The site considered here poses a mixed chemical problem: a binder must cover a small nonpolar patch while also satisfying the exposed backbone, polar side chains and opposite charges that surround it. The target is a putative beta-lactamase-inhibitor-like PepSY-like domain-containing protein from Capnocytophaga, and the binder is a helical miniprotein of 86 residues. All structures and binding effects described here are computed predictions, not laboratory measurements.

Target sequence: MRKIVLLIGALALLQSCGPSLPKPANEFIKTYFPQAKVQEVEKEDHNGGFEAKLSDKTEIKFDQAGNWTQVDGEDGNTIPTGFFPQSIDDYVRQKGFLIEGIKKTNTGYKVDLIGSHTDLYFNHNGDLIGNY

Starting binder sequence: MSPYEKERRRLWSQAYDLYREMKNGVLPTEEYIARYKRIIELFEQLFALTYKNGDYDQAVLNFKYIIIMKGHLKDSEEQLAKELAQ

A model of the two together, with the target as the first chain:
């Protein structure tokens, strides 16, 4: 029984589907999604990036180096804080919204909200530059 | 600031901070269940307050959050049942 349990545990860790994630991507997931397991990894087309699907339904896109480019909580799940400017979290908290997703853009960040069709746009410093 | 807005902000801050603590940490499944129940209570109070005060845009949003959090509660209860079956 003990030997079988150890083997089952090891096999469960090996059941994630797809290519291996770069080390920075694995560290990001371990840091910000500590209760989630990676269920699927897909290599993105011509950008060389990756998409990871987690056991909590979170979807994360990474560039080729393993730096996050998009985090989506899916199905009305908010995302953790700490990997984007604090002022973005401060803004949505003040306005009465929950963040569902965030994406890096050429000008900063695009933020998707739970329960609203309006997206928020911030510059790289985390200052609001638009909502549409 | 009106007495309505003070109370709305007080309830919202409690719900937001609690949900943030849940997302930024690691908790046993029973603790997630307890916290989803508390968040649902807070959003129910927010819905009643906003609706009573004619703040219908906020009332609709609070109702959506109640439904979403009830879904999360059910998922957590199912997860606990799986853990107890193992």
């Amino acid at each position: 029984m003990r030997k079988i349990v150890l083997l089952i545990g090891a096999l469960a860790l090996l059941q994630s589907c797809g290519p291996s994630l770069p080390k920075p991507a694995n560290e990001f997931i371990k840091t910000y999604f500590p209760q989630a397991k990676v269920q699927e990894v897909e290599k993105e087309d011509h950008n060389g990036g990756f998409e990871a699907k987690l056991s909590d339904k979170t979807e994360i896109k990474f560039d080729q180096a393993g730096n996050w480019t998009q985090v989506d909580g899916e199905d009305g799940n908010t995302i953790p804080t700490g990997f984007f400017p604090q002022s973005i979290d401060d803004y949505v908290r003040q306005k009465g919204f929950l963040i569902e997703g965030i994406k890096k853009t050429n000008t900063g960040y695009k933020v998707d909200l739970i329960g609203s069709h309006t997206d928020l746009y911030f510059n790289h410093n985390g200052d609001l530059i638009g909502n549409y | 600031m009106s007495p309505y807005e003070k109370e709305r902000r007080r309830l919202w801050s409690q719900a937001y901070d609690l949900y943030r603590e849940m997302k930024n940490g690691v908790l046993p499944t029973e603790e997630y269940i307890a916290r989803y129940k508390r968040i649902i209570e807070l959003f129910e109070q927010l819905f009643a307050l906003t609706y009573k005060n004619g703040d219908y845009d906020q009332a609709v949003l609070n109702f959506k959050y109640i439904i979403i959090m009830k879904g999360h509660l059910k998922d957590s209860e199912e997860q606990l049942a799986k853990e107890l079956a193992q």

In the starting model, binder helix 1 sets Trp12, Tyr16 and Tyr19 around target Leu98, while its Asp17 and Arg20 form salt bridges with target Arg93 and Asp89, respectively. Helix 3 contributes Leu61, Lys64, Tyr65, Ile68 and His72. Each trial makes one substitution in the template, meaning the best design so far, and is compared with that template.

In trial 1, isoleucine in place of binder Leu61 is predicted to be neutral with respect to affinity. Leucine on helix 3 rests against target Phe97 and Gly115, whereas isoleucine keeps only the contact with Phe97. The contact with Gly115 therefore appears to contribute little from this position. The starting design remains the template.

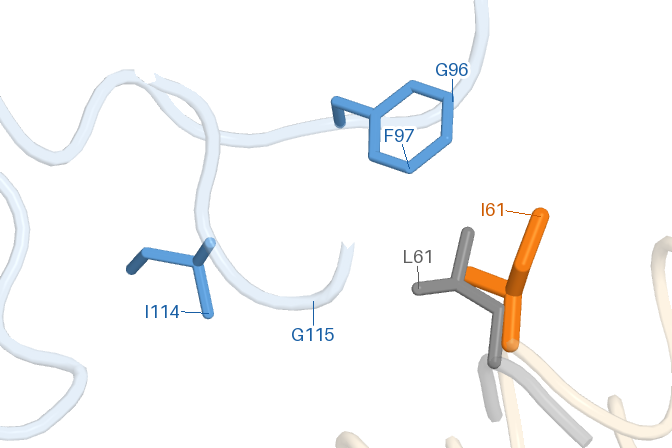
Isoleucine (orange) in place of binder Leu61 (gray), with target Gly96, Phe97, Ile114 and Gly115 in blue. Throughout, dashed lines are the polar contacts of just the one model drawn; a bond that most other predictions lack is treated as absent in the text.

Trial 2 puts threonine in place of binder His72, a loss for modelled binding. The histidine, on helix 3, hydrogen-bonds to target Asn77 and the backbone of Gly76. Threonine makes no lasting contact, probably because it is too short to reach this loop. A new hydrogen bond from binder Lys23 to the backbone of target Thr78 apparently does not compensate, and His72 stays.

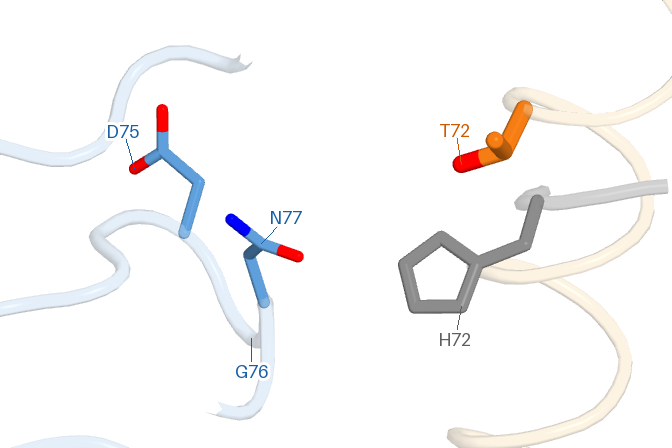
Threonine in place of binder His72, with target Asp75, Gly76 and Asn77.

In trial 3, the predicted consequence of tryptophan in place of binder Tyr65 is a large loss for complex formation. The tyrosine, on helix 3, lies against target Leu98 and Ile114 and hydrogen-bonds to the backbone of both. The tryptophan variant yields no reliable binding geometry, so its contacts cannot be compared. The larger ring system may simply fit poorly here, and the substitution is dropped.

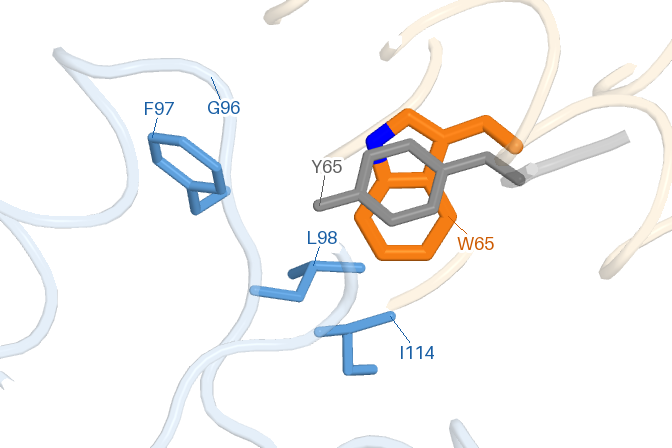
Tryptophan in place of binder Tyr65, with target Gly96, Phe97, Leu98 and Ile114.

Trial 4, aspartate in place of binder Trp12, amounts to a predicted setback. From helix 1, tryptophan covers target Gly96, Phe97 and Leu98 and donates a hydrogen bond to the backbone of Arg93. Aspartate only grazes Gly96. A short, charged side chain is probably a poor match for this largely nonpolar surface, and the template is unchanged.

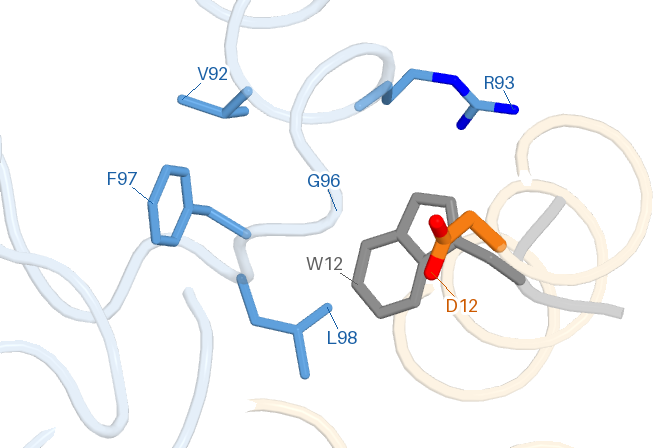
Aspartate in place of binder Trp12, with target Arg93, Gly96, Phe97 and Leu98.

In trial 5, asparagine in place of binder Tyr65 reduces predicted affinity. Both of the tyrosine's hydrogen bonds to the target backbone disappear, and its packing against target Leu98 and Ile114 shrinks to a marginal contact with Ile114. Asparagine can form hydrogen bonds, but it seems to lack the reach and flat surface needed here. Tyr65 is retained.

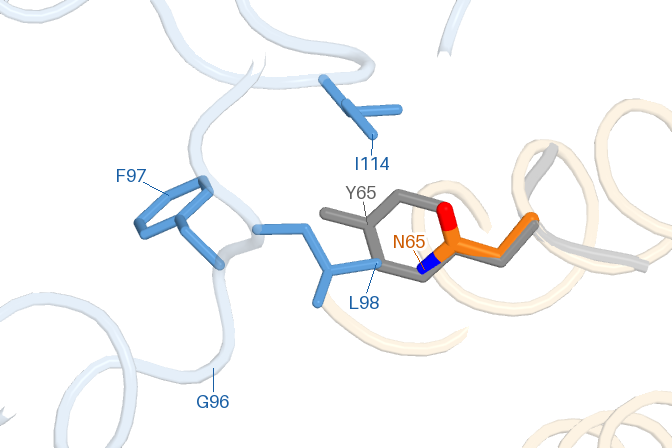
Asparagine in place of binder Tyr65, with target Gly96, Phe97, Leu98 and Ile114.

Trial 6 puts methionine in place of binder Gln58, a gain for modelled binding. Glutamine on helix 3 only brushes target Lys95, whereas methionine settles against Gly96. Glycine leaves its backbone accessible, and a flexible nonpolar side chain can plausibly cover it without the cost of stripping water from an amide. The Met58 design becomes the template.

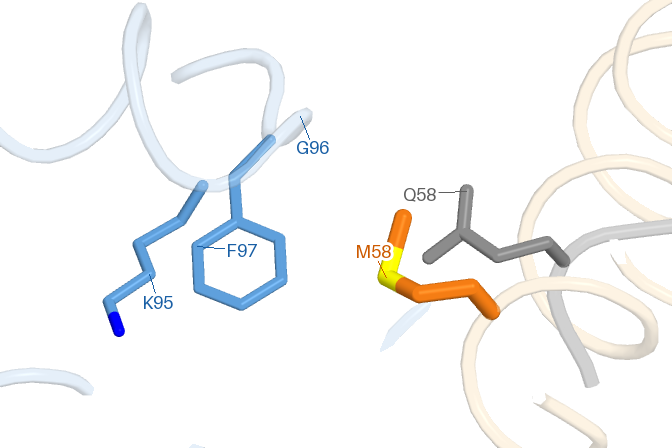
Methionine in place of binder Gln58, with target Lys95, Gly96 and Phe97.

In trial 7, the predicted consequence of phenylalanine in place of binder Trp12 is a large gain for complex formation. Phenylalanine gives up the hydrogen bond to the backbone of target Arg93, but it packs against that residue and still covers Gly96, Phe97 and Leu98. The neighbouring binder Ser13 now hydrogen-bonds to Arg93 through both its backbone and its side chain, and binder Tyr19 replaces Arg20 as partner to the backbone of target Ile79. The smaller ring may let helix 1 seat more favorably while preserving aromatic coverage. Phe12 joins Met58 in the template.

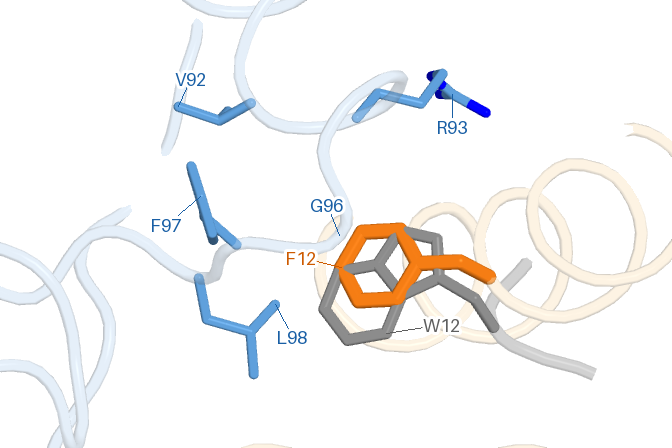
Phenylalanine in place of binder Trp12, with target Arg93, Gly96, Phe97 and Leu98.

In trial 8, leucine in place of binder Arg20 leaves predicted affinity about the same. The arginine, on helix 1, forms a salt bridge with target Asp89 and a hydrogen bond with Thr81, but it also lies near the positive charge of target Arg93. Leucine simply rests against Thr81. Relief of repulsion and the new packing may offset the lost polar interactions. The template keeps Arg20.

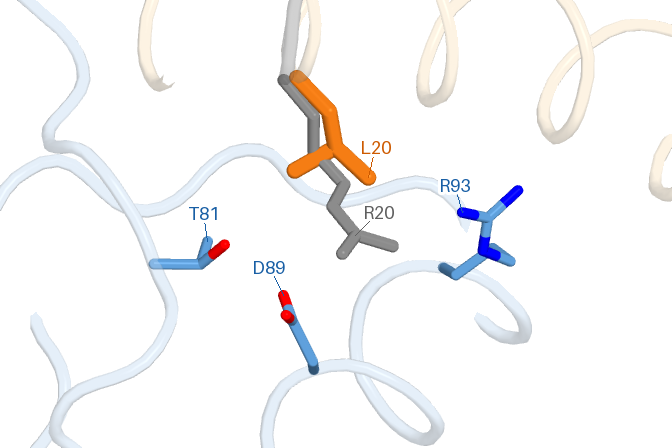
Leucine in place of binder Arg20, with target Thr81, Asp89 and Arg93.

Trial 9 puts isoleucine in place of binder Met22, a non-event for modelled binding. Neither side chain engages the target consistently from this position on helix 1, so exchanging one nonpolar residue for another presumably leaves the interface undisturbed. The substitution is not carried forward.

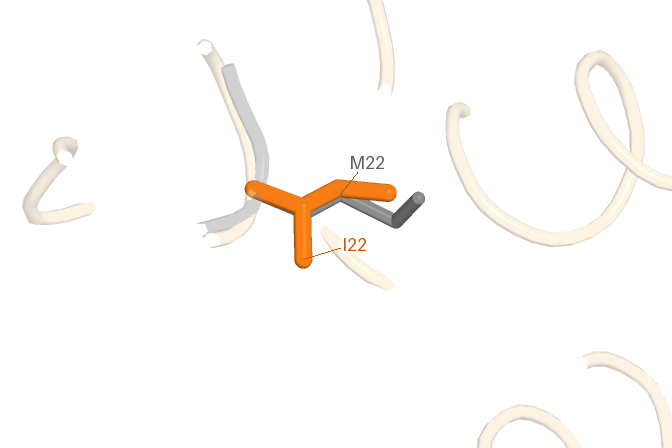
Isoleucine in place of binder Met22, with no target residue near enough to be drawn.

In trial 10, glutamate in place of binder Ala48 makes no appreciable difference to predicted complex formation. The substitution adds a negative charge to helix 2, but neither residue holds a contact with the target. The charge appears to have no partner to attract or repel there, and Ala48 stays.

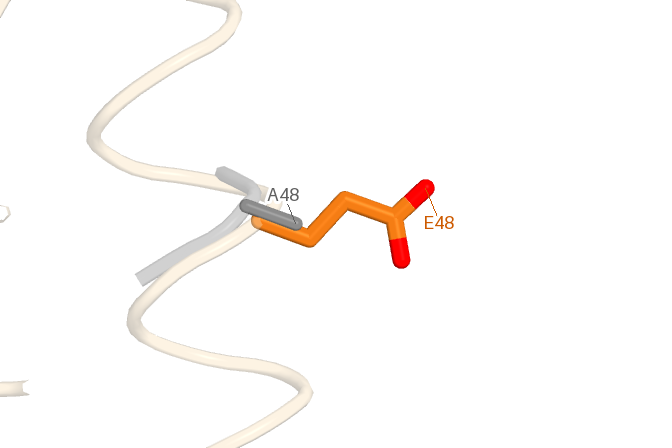
Glutamate in place of binder Ala48, with no target residue near enough to be drawn.

Trial 11, tryptophan in place of binder Tyr65 on the template that now carries Phe12 and Met58, amounts to a large predicted setback. In this template, tyrosine hydrogen-bonds to the backbone of target Gly96 and Leu98 and packs against Leu98 and Ile114. Tryptophan keeps that packing and adds Phe97, but bonds to the backbone of Ile114 instead. On helix 1, binder Ser13 loses its hydrogen bonds to target Arg93, and binder Tyr19 loses its bond to the backbone of target Ile79. The bulkier ring probably shifts the binder at the expense of contacts elsewhere. Tyr65 is retained.

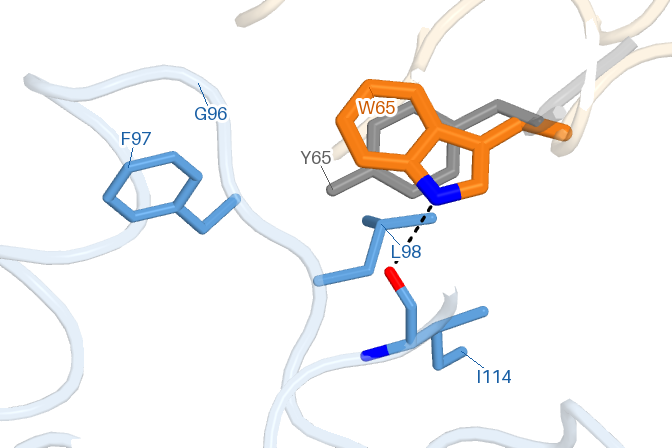
Tryptophan in place of binder Tyr65, with target Gly96, Phe97, Leu98 and Ile114.

In trial 12, aspartate in place of binder Phe12 sharply reduces predicted affinity. Of the ring's contacts with target Arg93, Gly96, Phe97 and Leu98, only the one with Gly96 survives, and the hydrogen bonds of binder Ser13 and Tyr19 are lost again. Binder Arg20 and Tyr65 gain bonds to the backbone of target Ile79 and Ile114, respectively, but these apparently cannot replace a ring over the nonpolar patch. The template keeps Phe12.

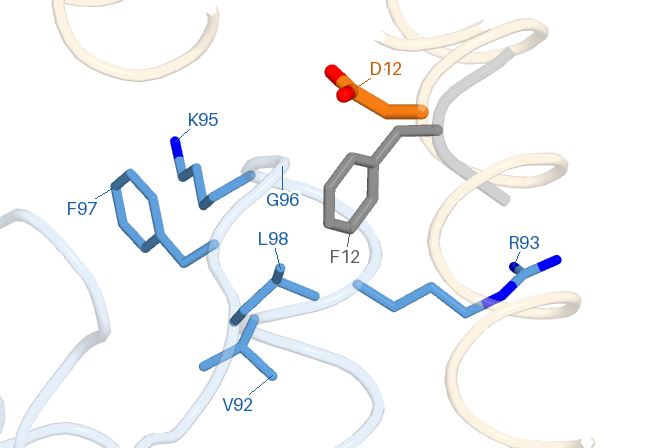
Aspartate in place of binder Phe12, with target Arg93, Gly96, Phe97 and Leu98.

Trial 13 puts tyrosine in place of binder Gly25, with little effect on modelled binding. This loop glycine lies at the fringe of target Gln35, and even tyrosine only skims Pro34 and Gln35. Among other shifts, binder Tyr19 exchanges its bond to the backbone of target Ile79 for bonds to the backbone of Gly76 and Thr78, and the backbone of binder Ser13 lets go of target Arg93. The changes seem to balance, and Gly25 stays.

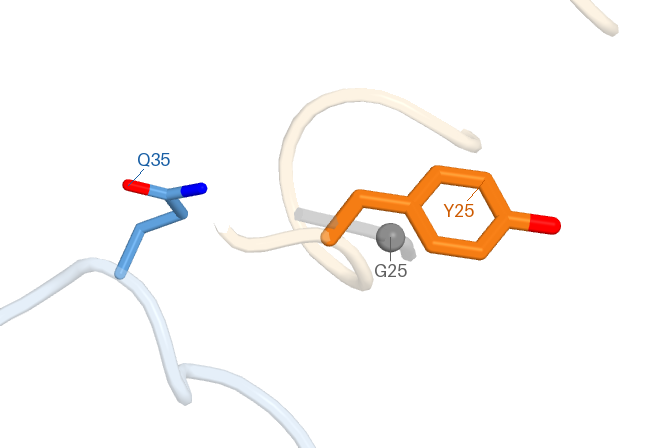
Tyrosine in place of binder Gly25, with target Gln35.

In trial 14, histidine in place of binder Tyr65 makes essentially no difference to predicted complex formation. Histidine preserves the packing against target Leu98 and Ile114 without the tyrosine's hydrogen bonds to the backbone of Gly96 and Leu98. Together with the asparagine and tryptophan variants, this suggests that a single aromatic ring matters more here than those bonds do. The template is unchanged.

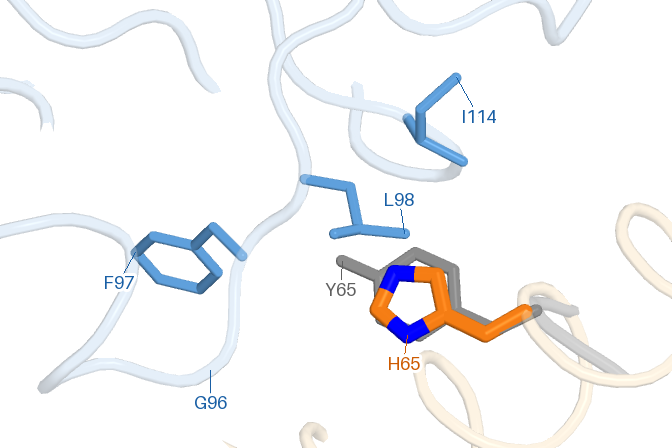
Histidine in place of binder Tyr65, with target Gly96, Phe97, Leu98 and Ile114.

Trial 15, tyrosine in place of binder Ile68, amounts to a neutral change in predicted binding. In the template, this helix 3 isoleucine makes only glancing contact with target Gly76 and Ile114. Tyrosine lies against target Asn77 and Thr78 and hydrogen-bonds to both the backbone and the side chain of Thr78. The contacts do not explain why these additions bring no benefit. Ile68 is retained.

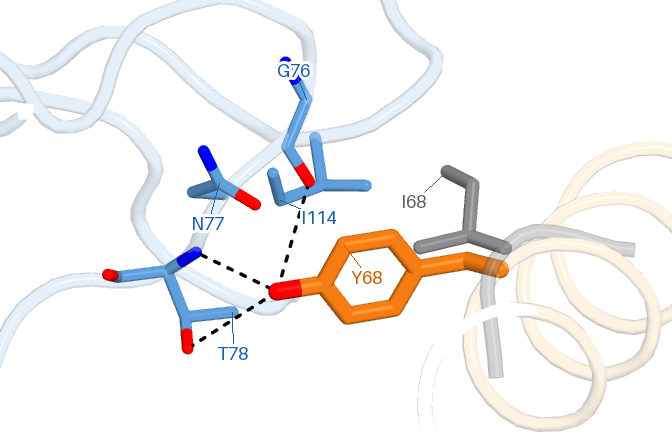
Tyrosine in place of binder Ile68, with target Gly76, Asn77, Thr78 and Ile114.

In trial 16, valine in place of binder Phe12 greatly reduces predicted affinity. Valine reaches target Gly96 but gives up the ring's contacts with Arg93, Phe97 and Leu98. Further along helix 1, binder Tyr19 and Arg20 lose contacts with target Thr81, as does binder Lys23 with target Pro80. New contacts from binder Arg8, Met58 and Tyr65 do not make up the difference. Nonpolar character alone thus seems insufficient without the reach of a ring, and Phe12 stays.

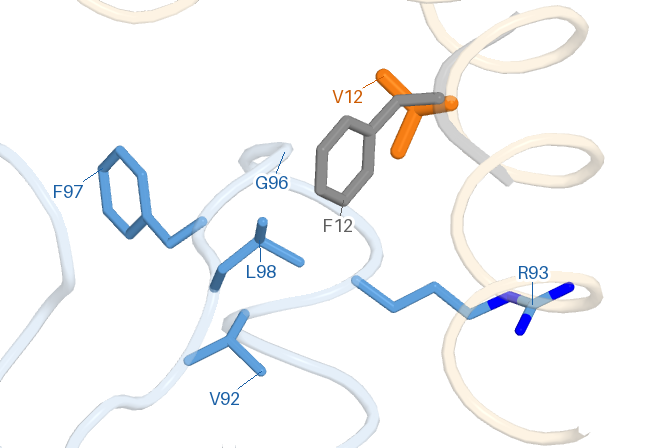
Valine in place of binder Phe12, with target Arg93, Gly96, Phe97 and Leu98.

Trial 17 puts serine in place of binder His72, a non-event for modelled binding. In this template the histidine is only loosely in touch with target Gly76 and Asn77, and serine makes no persistent contact. The contrast with threonine in trial 2 probably reflects the template: His72 had hydrogen bonds to lose in the starting design and has none to the target here. The substitution is not adopted.

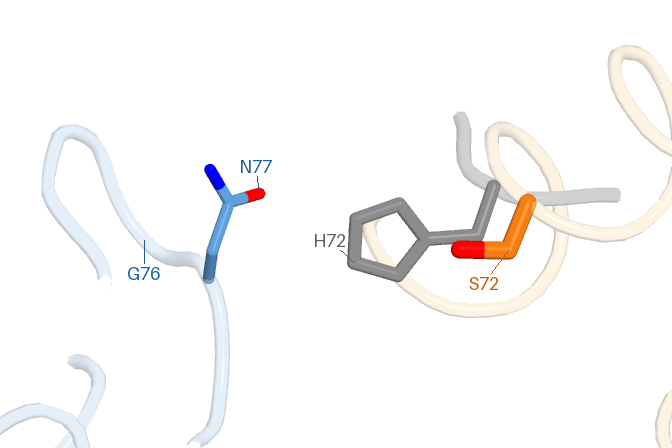
Serine in place of binder His72, with target Gly76 and Asn77.

The best design overall is the one from trial 7, with phenylalanine in place of Trp12 and methionine in place of Gln58. It is predicted to bind far better than the starting design, and its interface is modelled with confidence.

Final binder sequence: MSPYEKERRRLFSQAYDLYREMKNGVLPTEEYIARYKRIIELFEQLFALTYKNGDYDMAVLNFKYIIIMKGHLKDSEEQLAKELAQ

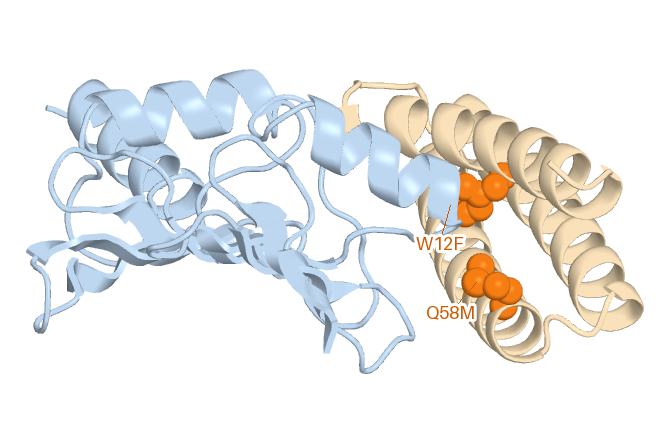
The whole final complex, with the target in pale blue, the binder in pale orange and the side chains of binder Phe12 and Met58 as orange spheres.

The predictions favor a binder that covers the target's Gly96, Phe97, Leu98 and Ile114 with closely fitted side chains. Binder position 12 does best with phenylalanine, which outperforms tryptophan, whereas valine and aspartate are costly. Position 65 favors a single aromatic ring, either tyrosine or histidine, over asparagine and especially over tryptophan. At position 58, nonpolar methionine against target Gly96 is preferred to glutamine, and position 61 accepts either leucine or isoleucine against target Phe97.

Around this core, the final model places binder Tyr16 and Tyr19 against target Leu98, pairs binder Ser13 and Asp17 with target Arg93, and pairs binder Tyr16 and Arg20 with target Asp89. Binder Lys23, Asn24 and Lys64 hydrogen-bond to exposed target backbone. Of these surrounding positions only 20 is varied, and it tolerates leucine, so the needs of the others are inferred from structure alone. The substitutions at binder positions 22, 25, 48 and 68 bring no predicted benefit, and His72 appears to matter only when it hydrogen-bonds to the target. The predictions argue mainly against removing or enlarging the single rings at positions 12 and 65, and against assuming that added contacts mean tighter binding.